Biochemist: The target is an acylphosphatase from Roseibium, possibly one domain of the full protein, and the binder is a nanobody.

Target sequence: MAEERAVHIMVMGRVQGVGYRKWLAKRASSLGLSGWARNLSDGAVEAVLSGPSATVKALLIAAREGPPNALVQEVKVIDEVPLVYGSFEVRETV

Starting nanobody: QVQLVESGGGLVQPGGSLRLSCAASGSVSSFFLVGWYRQAPGEQRESVASMYRDGFINYADSVKGRFTISRDNAKNTVALQMNSLKPEDTAVYYCHALLISGDDVSEYWGQGTQVTVSS

Computed backbone of the complex, before any changes:
Amino acid sequence: MAEERAVHIMVMGRVQGVGYRKWLAKRASSLGLSGWARNLSDGAVEAVLSGPSATVKALLIAAREGPPNALVQEVKVIDEVPLVYGSFEVRETV
Amino acid sequence: QVQLVESGGGLVQPGGSLRLSCAASGSVSSFFLVGWYRQAPGEQRESVASMYRDGFINYADSVKGRFTISRDNAKNTVALQMNSLKPEDTAVYYCHALLISGDDVSEYWGQGTQVTVSS
Repeated sequence: MAEERAVHIMVMGRVQGVGYRKWLAKRASSLGLSGWARNLSDGAVEAVLSGPSATVKALLIAAREGPPNALVQEVKVIDEVPLVYGSFEVRETV
Repeated sequence: QVQLVESGGGLVQPGGSLRLSCAASGSVSSFFLVGWYRQAPGEQRESVASMYRDGFINYADSVKGRFTISRDNAKNTVALQMNSLKPEDTAVYYCHALLISGDDVSEYWGQGTQVTVSS
């Protein structure tokens, strides 16, 4: 069985208003990952990615690209967090 | 180990077309992500086109409508059809791939192929 983990991340740059949360949710869902993404009032996108470790790592690499209109300056892993299950969600801005 | 080998680069006039091809060696039949990056002298490497395993395709805004990424699973190749080429498309083009295999993620780059658009 593949090792699983969940990571809490912050995405900085021109990443709001460009479809980043929906793009990330689509990529995560297609990979079978759980978690969530939301916009923060400071302009960042916050997310949790949960699932097989290699798959989480692959999405972290892809997240530096983002959707076509994004300018991602940094994808920062803040912490490892408890596993999350279920569908990947897009959450309300906080 | 997977090797990526690009071909199809060259010199072309503005408005012309080129087709780049990237062949994978080894036993790889599926990539999580495969695509093309380019780098002009003195510039940072930039993504041009990406194709994800689920069929999602990203293009840089500067190439949308002119470039088409495609995949030939029988030949284990990825192609970039470049139409309506402009001088600003001049760069070294690199094939790029991510492979998820069990607990590992592997990242592969080709050696690059030069594309020059000049009259």

Where do they meet?

Structural biologist: Mainly on the target helices carrying W23 to L31 and A54 to E65, and the loop that follows. Numbering is sequential along each chain, with no antibody scheme. All structures and outcomes here are computed predictions, not measurements.

Biochemist: The first variant is Y52→H, in the binder's CDR2. What does the tyrosine touch?

Structural biologist: It lies against the target's R27 and A62 and hydrogen-bonds to E65. With histidine, predicted affinity decreases sharply, and no reliable pose emerges. In these surroundings, the smaller ring may not make up for the lost packing.

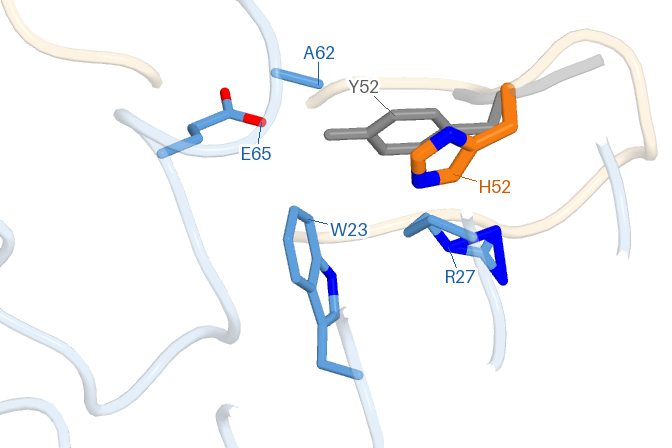
Y52→H laid onto the earlier pose near target W23, R27, A62 and E65, with the old side chain gray, the new one orange and target residues blue. These views use one predicted model apiece and draw its polar contacts as dashes; the discussion ignores those that don't recur across predictions.

Biochemist: What about Y52→W together with N58→T?

Structural biologist: The binder's N58, also in CDR2, hydrogen-bonds to the backbone of target G66 and rests on P68. The pair brings a large predicted loss, and the complex cannot be placed with confidence. Either replacement could be responsible.

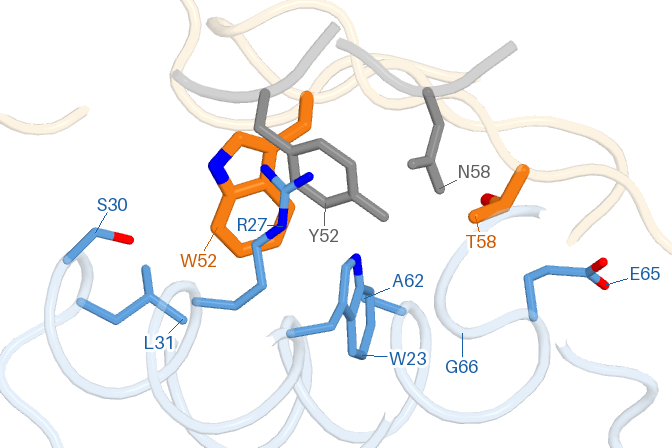
Y52→W and N58→T with target R27, A62, E65 and G66.

Biochemist: And F56→N, in the same loop?

Structural biologist: The phenylalanine sits against the target's W23 and R27. This is a far poorer predicted binder, with no dependable pose. A small amide probably cannot match a ring's broad contact with an indole and an arginine.

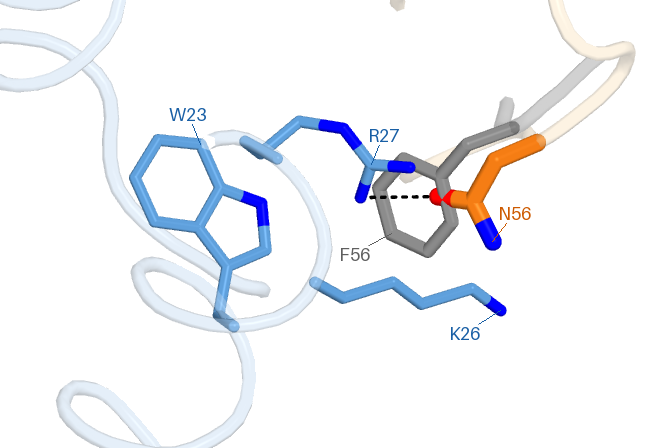
F56→N with target W23, K26 and R27.

Biochemist: In CDR1, how does F32→L fare?

Structural biologist: F32 covers a nonpolar patch formed by the target's L31, A58 and A62. Predicted affinity falls steeply and the pose becomes uncertain. Leucine is also hydrophobic, so that property alone seems insufficient here.

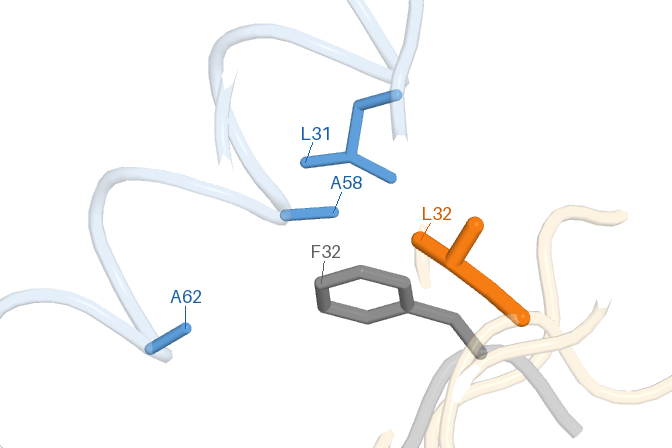
F32→L with target L31, A58 and A62.

Biochemist: Next come D54→R in CDR2 and V105→F in CDR3.

Structural biologist: The binder's D54 forms a salt bridge with target R27 and a hydrogen bond with S30, while V105 touches target A54, K57 and A58. The predicted loss is large, with no trustworthy pose. Charge repulsion from R27 and crowding by the phenylalanine are both plausible, but cannot be separated.

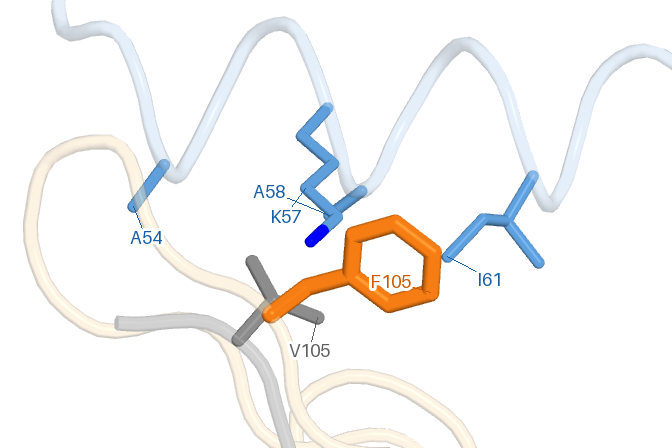
V105→F laid onto the earlier pose near target A54, K57, A58 and I61.

Biochemist: What if F56→L replaces the ring lying on target W23 and R27?

Structural biologist: Predicted affinity decreases greatly, leaving no credible pose. Since leucine fares like asparagine, the flat aromatic face may matter more than nonpolar character.

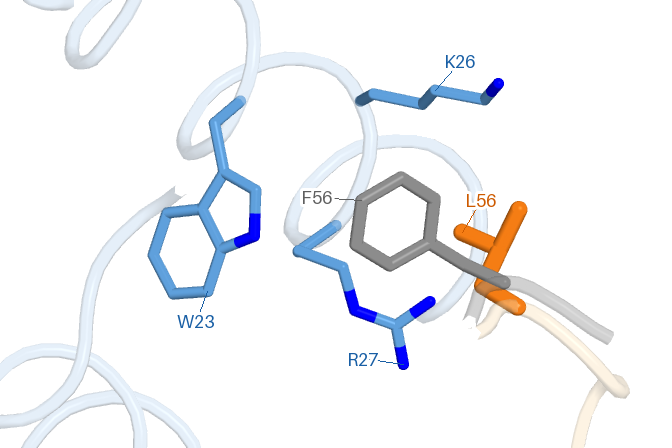
F56→L with target W23, K26 and R27.

Biochemist: And S50→Y, at the start of CDR2?

Structural biologist: The serine hydrogen-bonds to the target's E65. The variant is a much poorer predicted binder, and its placement is unresolved. Tyrosine keeps a hydroxyl but holds it much farther out, and there may be no room for the ring.

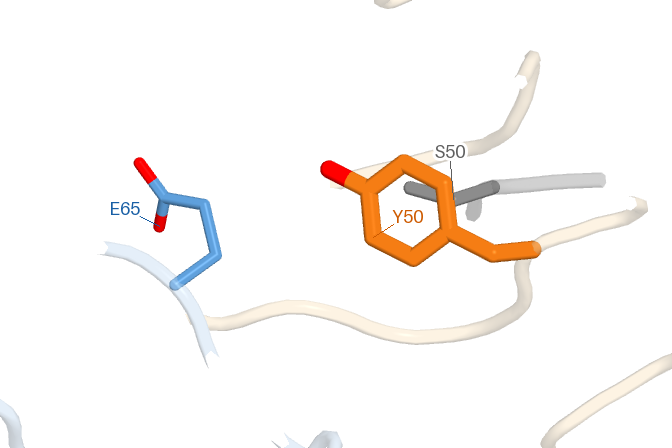
S50→Y with target E65.

Biochemist: What does Y52→V do to the position facing target R27, A62 and E65?

Structural biologist: It causes a large predicted loss, again without a reliable pose. Valine has neither a ring nor a hydrogen-bond donor for E65, which may be why. The starting design remains the running best.

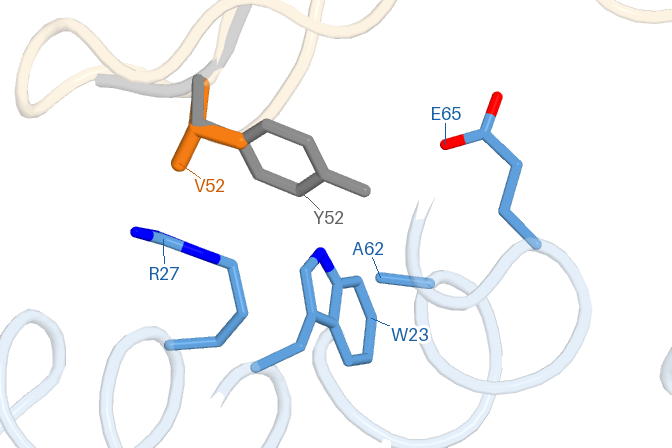
Y52→V laid onto the earlier pose near target W23, R27, A62 and E65.

Biochemist: Now F32→Y with R53→W. What are the old residues doing?

Structural biologist: F32 covers target L31, A58 and A62, whereas R53, in CDR2, only grazes L31. Predicted affinity increases, and both replacements enter the running best. Y32 stays on L31 and A58. W53 lies against the target's R27, L31, L59 and A62, and hydrogen-bonds to S30 and the R27 backbone. Elsewhere, binder E107 gains a salt bridge to target R64, while binder N58 loses its bond to G66. The indole seems to fill an underused surface between the helices, though neither replacement can be credited alone.

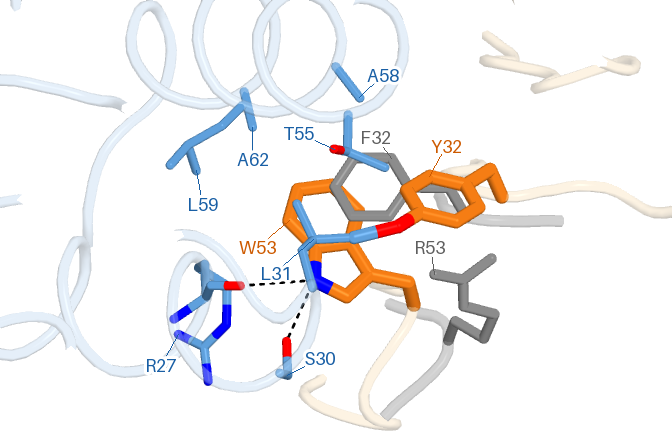
F32→Y and R53→W with target R27, S30, L31, A58, L59 and A62.

Biochemist: On that design, what happens with D104→Y in CDR3?

Structural biologist: The aspartate just brushes the target's A54 and K57. Predicted affinity drops heavily, and no convincing pose remains. Such slight contact does not explain the result; the aspartate might support the loop's shape or complement K57's charge.

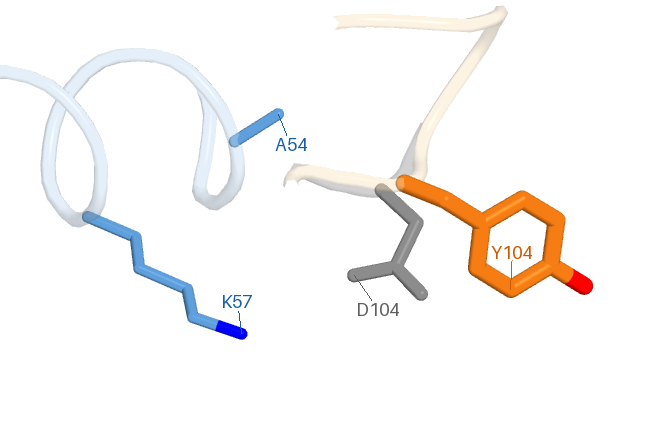
D104→Y laid onto the earlier pose near target A54 and K57.

Biochemist: And F56→M combined with D103→F?

Structural biologist: F56 still rests on target W23 and R27, while D103, in CDR3, skims target M1, A2 and A54. This is a far poorer predicted binder with an uncertain pose. That fits the earlier removals of the ring at 56, but D103→F may contribute.

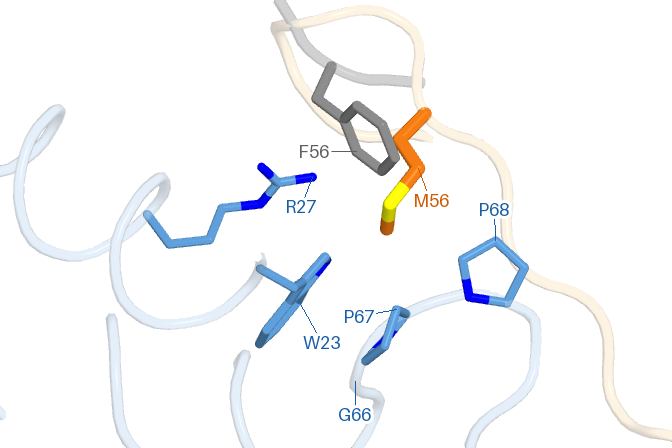
F56→M with target W23, R27, G66, P67 and P68.

Biochemist: What about N58→T by itself?

Structural biologist: In the running best, the asparagine rests on target P68. The predicted loss is large, and the complex has no dependable arrangement. Shorter, branched threonine may fit poorly beside that target loop.

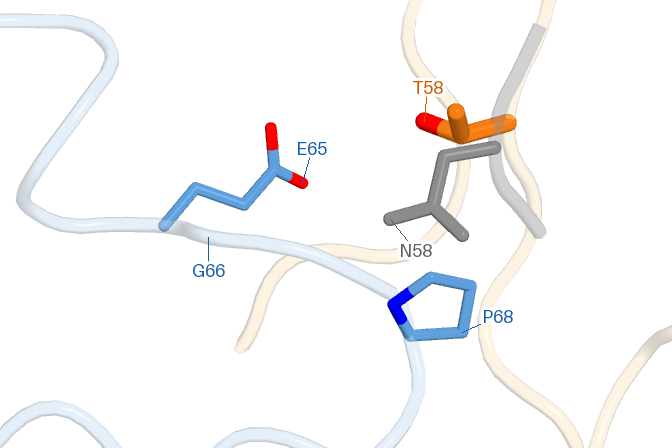
N58→T laid onto the earlier pose near target E65, G66 and P68.

Biochemist: Then I100→G, in CDR3?

Structural biologist: The isoleucine has no persistent target contact in the running best. Predicted affinity is essentially unchanged, and glycine makes no lasting contact either. The side chain appears dispensable here, but the running best keeps it.

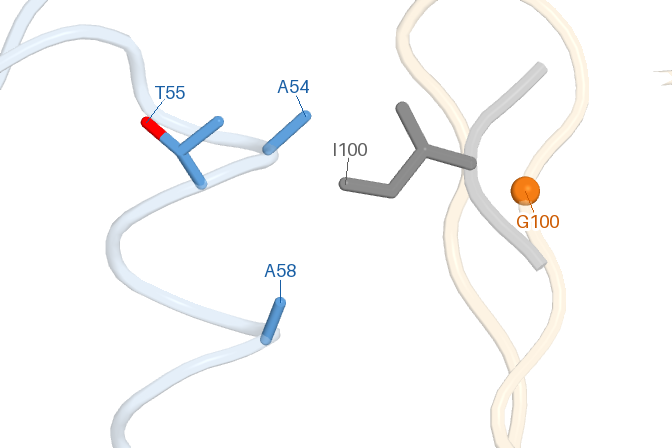
I100→G with target A54, T55 and A58.

Biochemist: How does F56→Y compare with the phenylalanine on target W23 and R27?

Structural biologist: It gives a predicted gain and joins the running best. Tyrosine keeps both contacts, while binder L33 now meets target A62 and binder Y52 settles against E65. Retaining the ring probably preserves the packing, and the hydroxyl may suit the polar surroundings, although it shows no hydrogen bond in this variant.

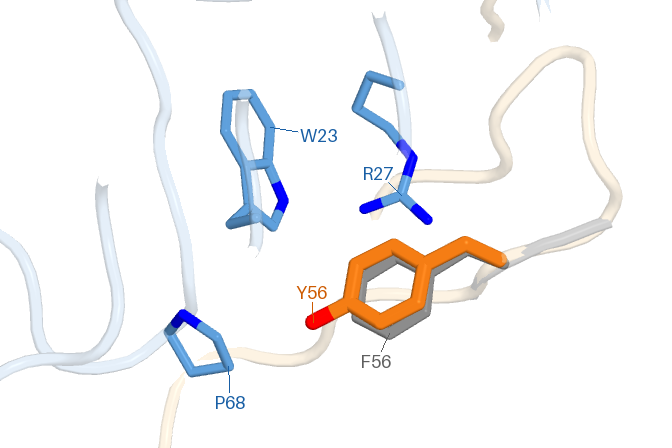
F56→Y with target W23, R27 and P68.

Biochemist: And Y56→G, from there?

Structural biologist: That removes the ring lying on target W23 and R27, and predicted affinity decreases. Glycine scarcely reaches R27. Its binder neighbours loosen too: Y52 loses its packing on target E65, D54 its packing on R27, and N58 a hydrogen bond to E65. The ring seems to steady much of CDR2.

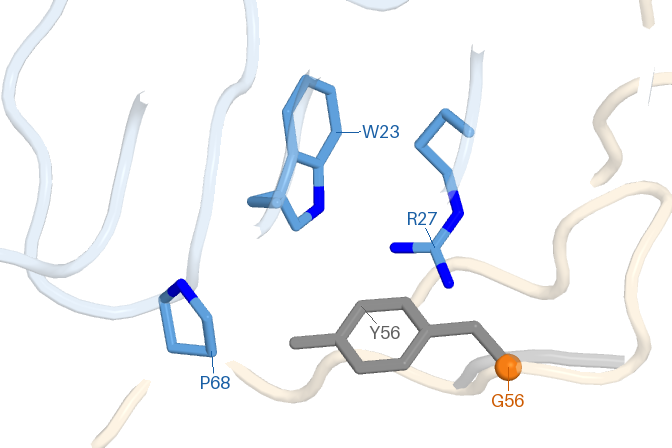
Y56→G with target W23, R27 and P68.

Biochemist: Back in CDR1, what does Y32→W do?

Structural biologist: Y32 now touches the target's L31, T55 and A58. Tryptophan makes a poorer predicted binder. It contacts R27, L31, A58 and A62 and hydrogen-bonds to S30, but the pose shifts. Binder W53 loses its bond to the R27 backbone, and L33 leaves A62. The larger ring apparently makes its contacts at its neighbours' expense.

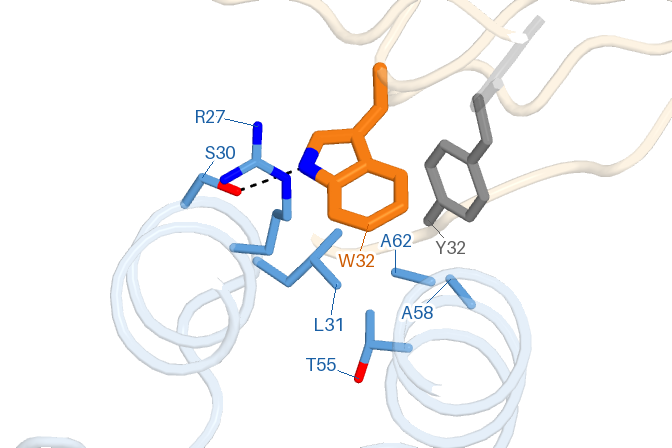
Y32→W with target R27, S30, L31, T55, A58 and A62.

Biochemist: What about Y32→H with L98→W?

Structural biologist: Y32 lies on target L31, T55 and A58, and L98, in CDR3, on A58 and I61. Together the replacements bring a large predicted loss. H32 keeps only A58 and W98 only I61, while framework residue S47 loses its hold on target E65. A bulky W98 might prop the surfaces apart, but its effect is not isolated.

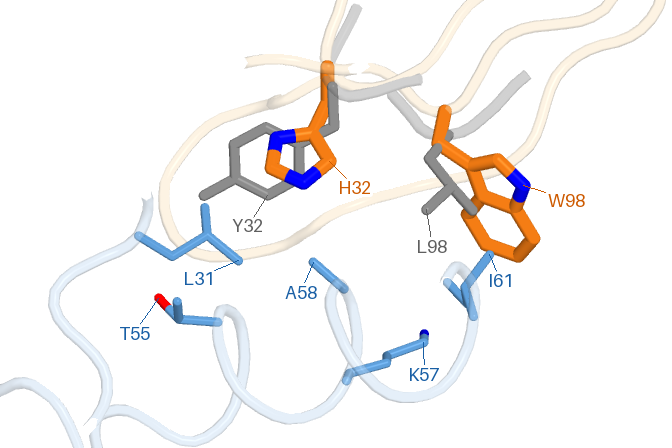
Y32→H and L98→W with target L31, T55, K57, A58 and I61.

Biochemist: And Y32→E, at the same patch of target L31, T55 and A58?

Structural biologist: Predicted affinity stays about level, so the running best retains tyrosine. Glutamate makes no steady contact, and binder I100 picks up target A58. The contacts do not explain why leucine is so costly in the starting design while glutamate is tolerated here. Perhaps W53, now covering L31, makes position 32 less important.

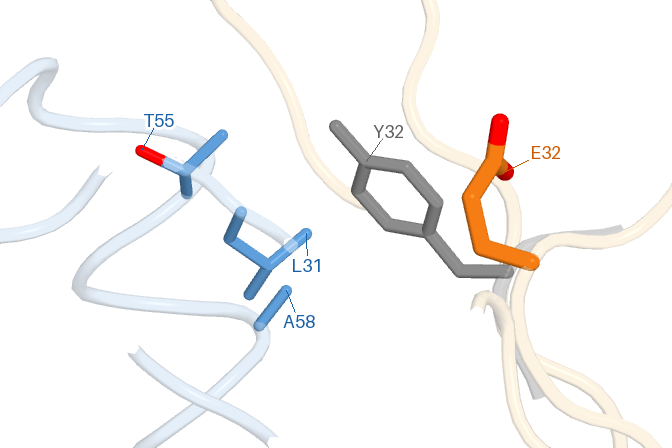
Y32→E with target L31, T55 and A58.

Biochemist: What does Y52→H do in the present running best?

Structural biologist: Here the tyrosine lies against target W23, R27 and E65 and hydrogen-bonds to E65. Predicted affinity increases greatly, and this becomes the running best. H52 hydrogen-bonds to both R27 and E65, as an imidazole can by accepting at one nitrogen and donating at the other. Binder Y56 gains a hydrogen bond to W23, and framework residues Q44 and D61 engage target Q73 and P68, although W53 lets go of R27.

The same replacement is a large predicted loss in the starting design. With Y32, W53 and Y56 present, the surrounding rings may supply enough packing for position 52 to take a polar role.

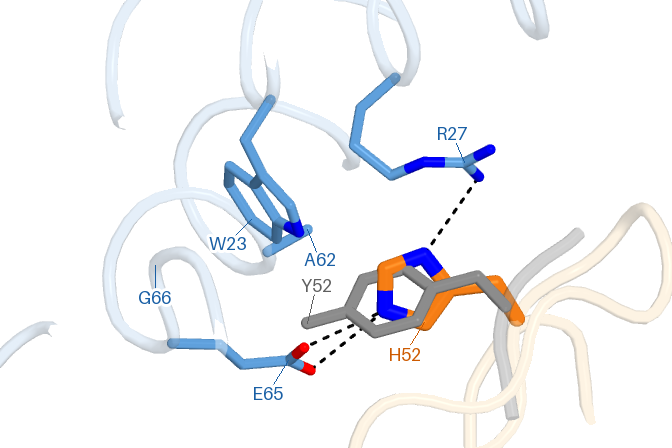
Y52→H with target W23, R27, A62, E65 and G66.

Biochemist: Which design is best overall?

Structural biologist: That last variant, carrying F32→Y, Y52→H, R53→W and F56→Y. It is a far better predicted binder than the start, with a confidently modelled interface.

Final nanobody: QVQLVESGGGLVQPGGSLRLSCAASGSVSSFYLVGWYRQAPGEQRESVASMHWDGYINYADSVKGRFTISRDNAKNTVALQMNSLKPEDTAVYYCHALLISGDDVSEYWGQGTQVTVSS

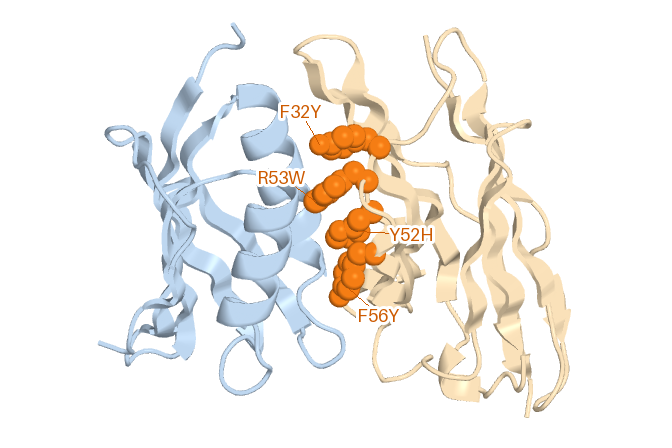
The whole final complex, with the target pale blue, the binder pale orange and side chains that differ from the start as orange spheres.

Biochemist: So what does this target want from a binder?

Structural biologist: The predictions favor an interface centred on CDR2. Binder position 56 needs an aromatic ring beside target W23 and R27, with tyrosine preferred to phenylalanine. Tryptophan at 53, introduced together with Y32, covers target L31 and A62. With those residues present, histidine at 52 is favored, linking R27 and E65. Binder S50 and N58 also hydrogen-bond to E65, and D54 pairs with R27, so a small polar residue, an amide and an acid look worth keeping there.

In CDR3, L98 and V105 lay modest nonpolar side chains along the helix bearing target A54 to I61, and E107 pairs with R64. Position 100 tolerates glycine, and 32 tolerates glutamate in the later design.

The predictions disfavor removing the ring at 56, valine at 52, threonine at 58, tyrosine at 50 or 104, tryptophan at 32 and, in the starting design, leucine at 32. Charge reversal at 54 and added bulk at 98, 103 or 105 are suspect, but appear only in combinations. As position 52 shows, a side chain's predicted value can depend on its neighbours.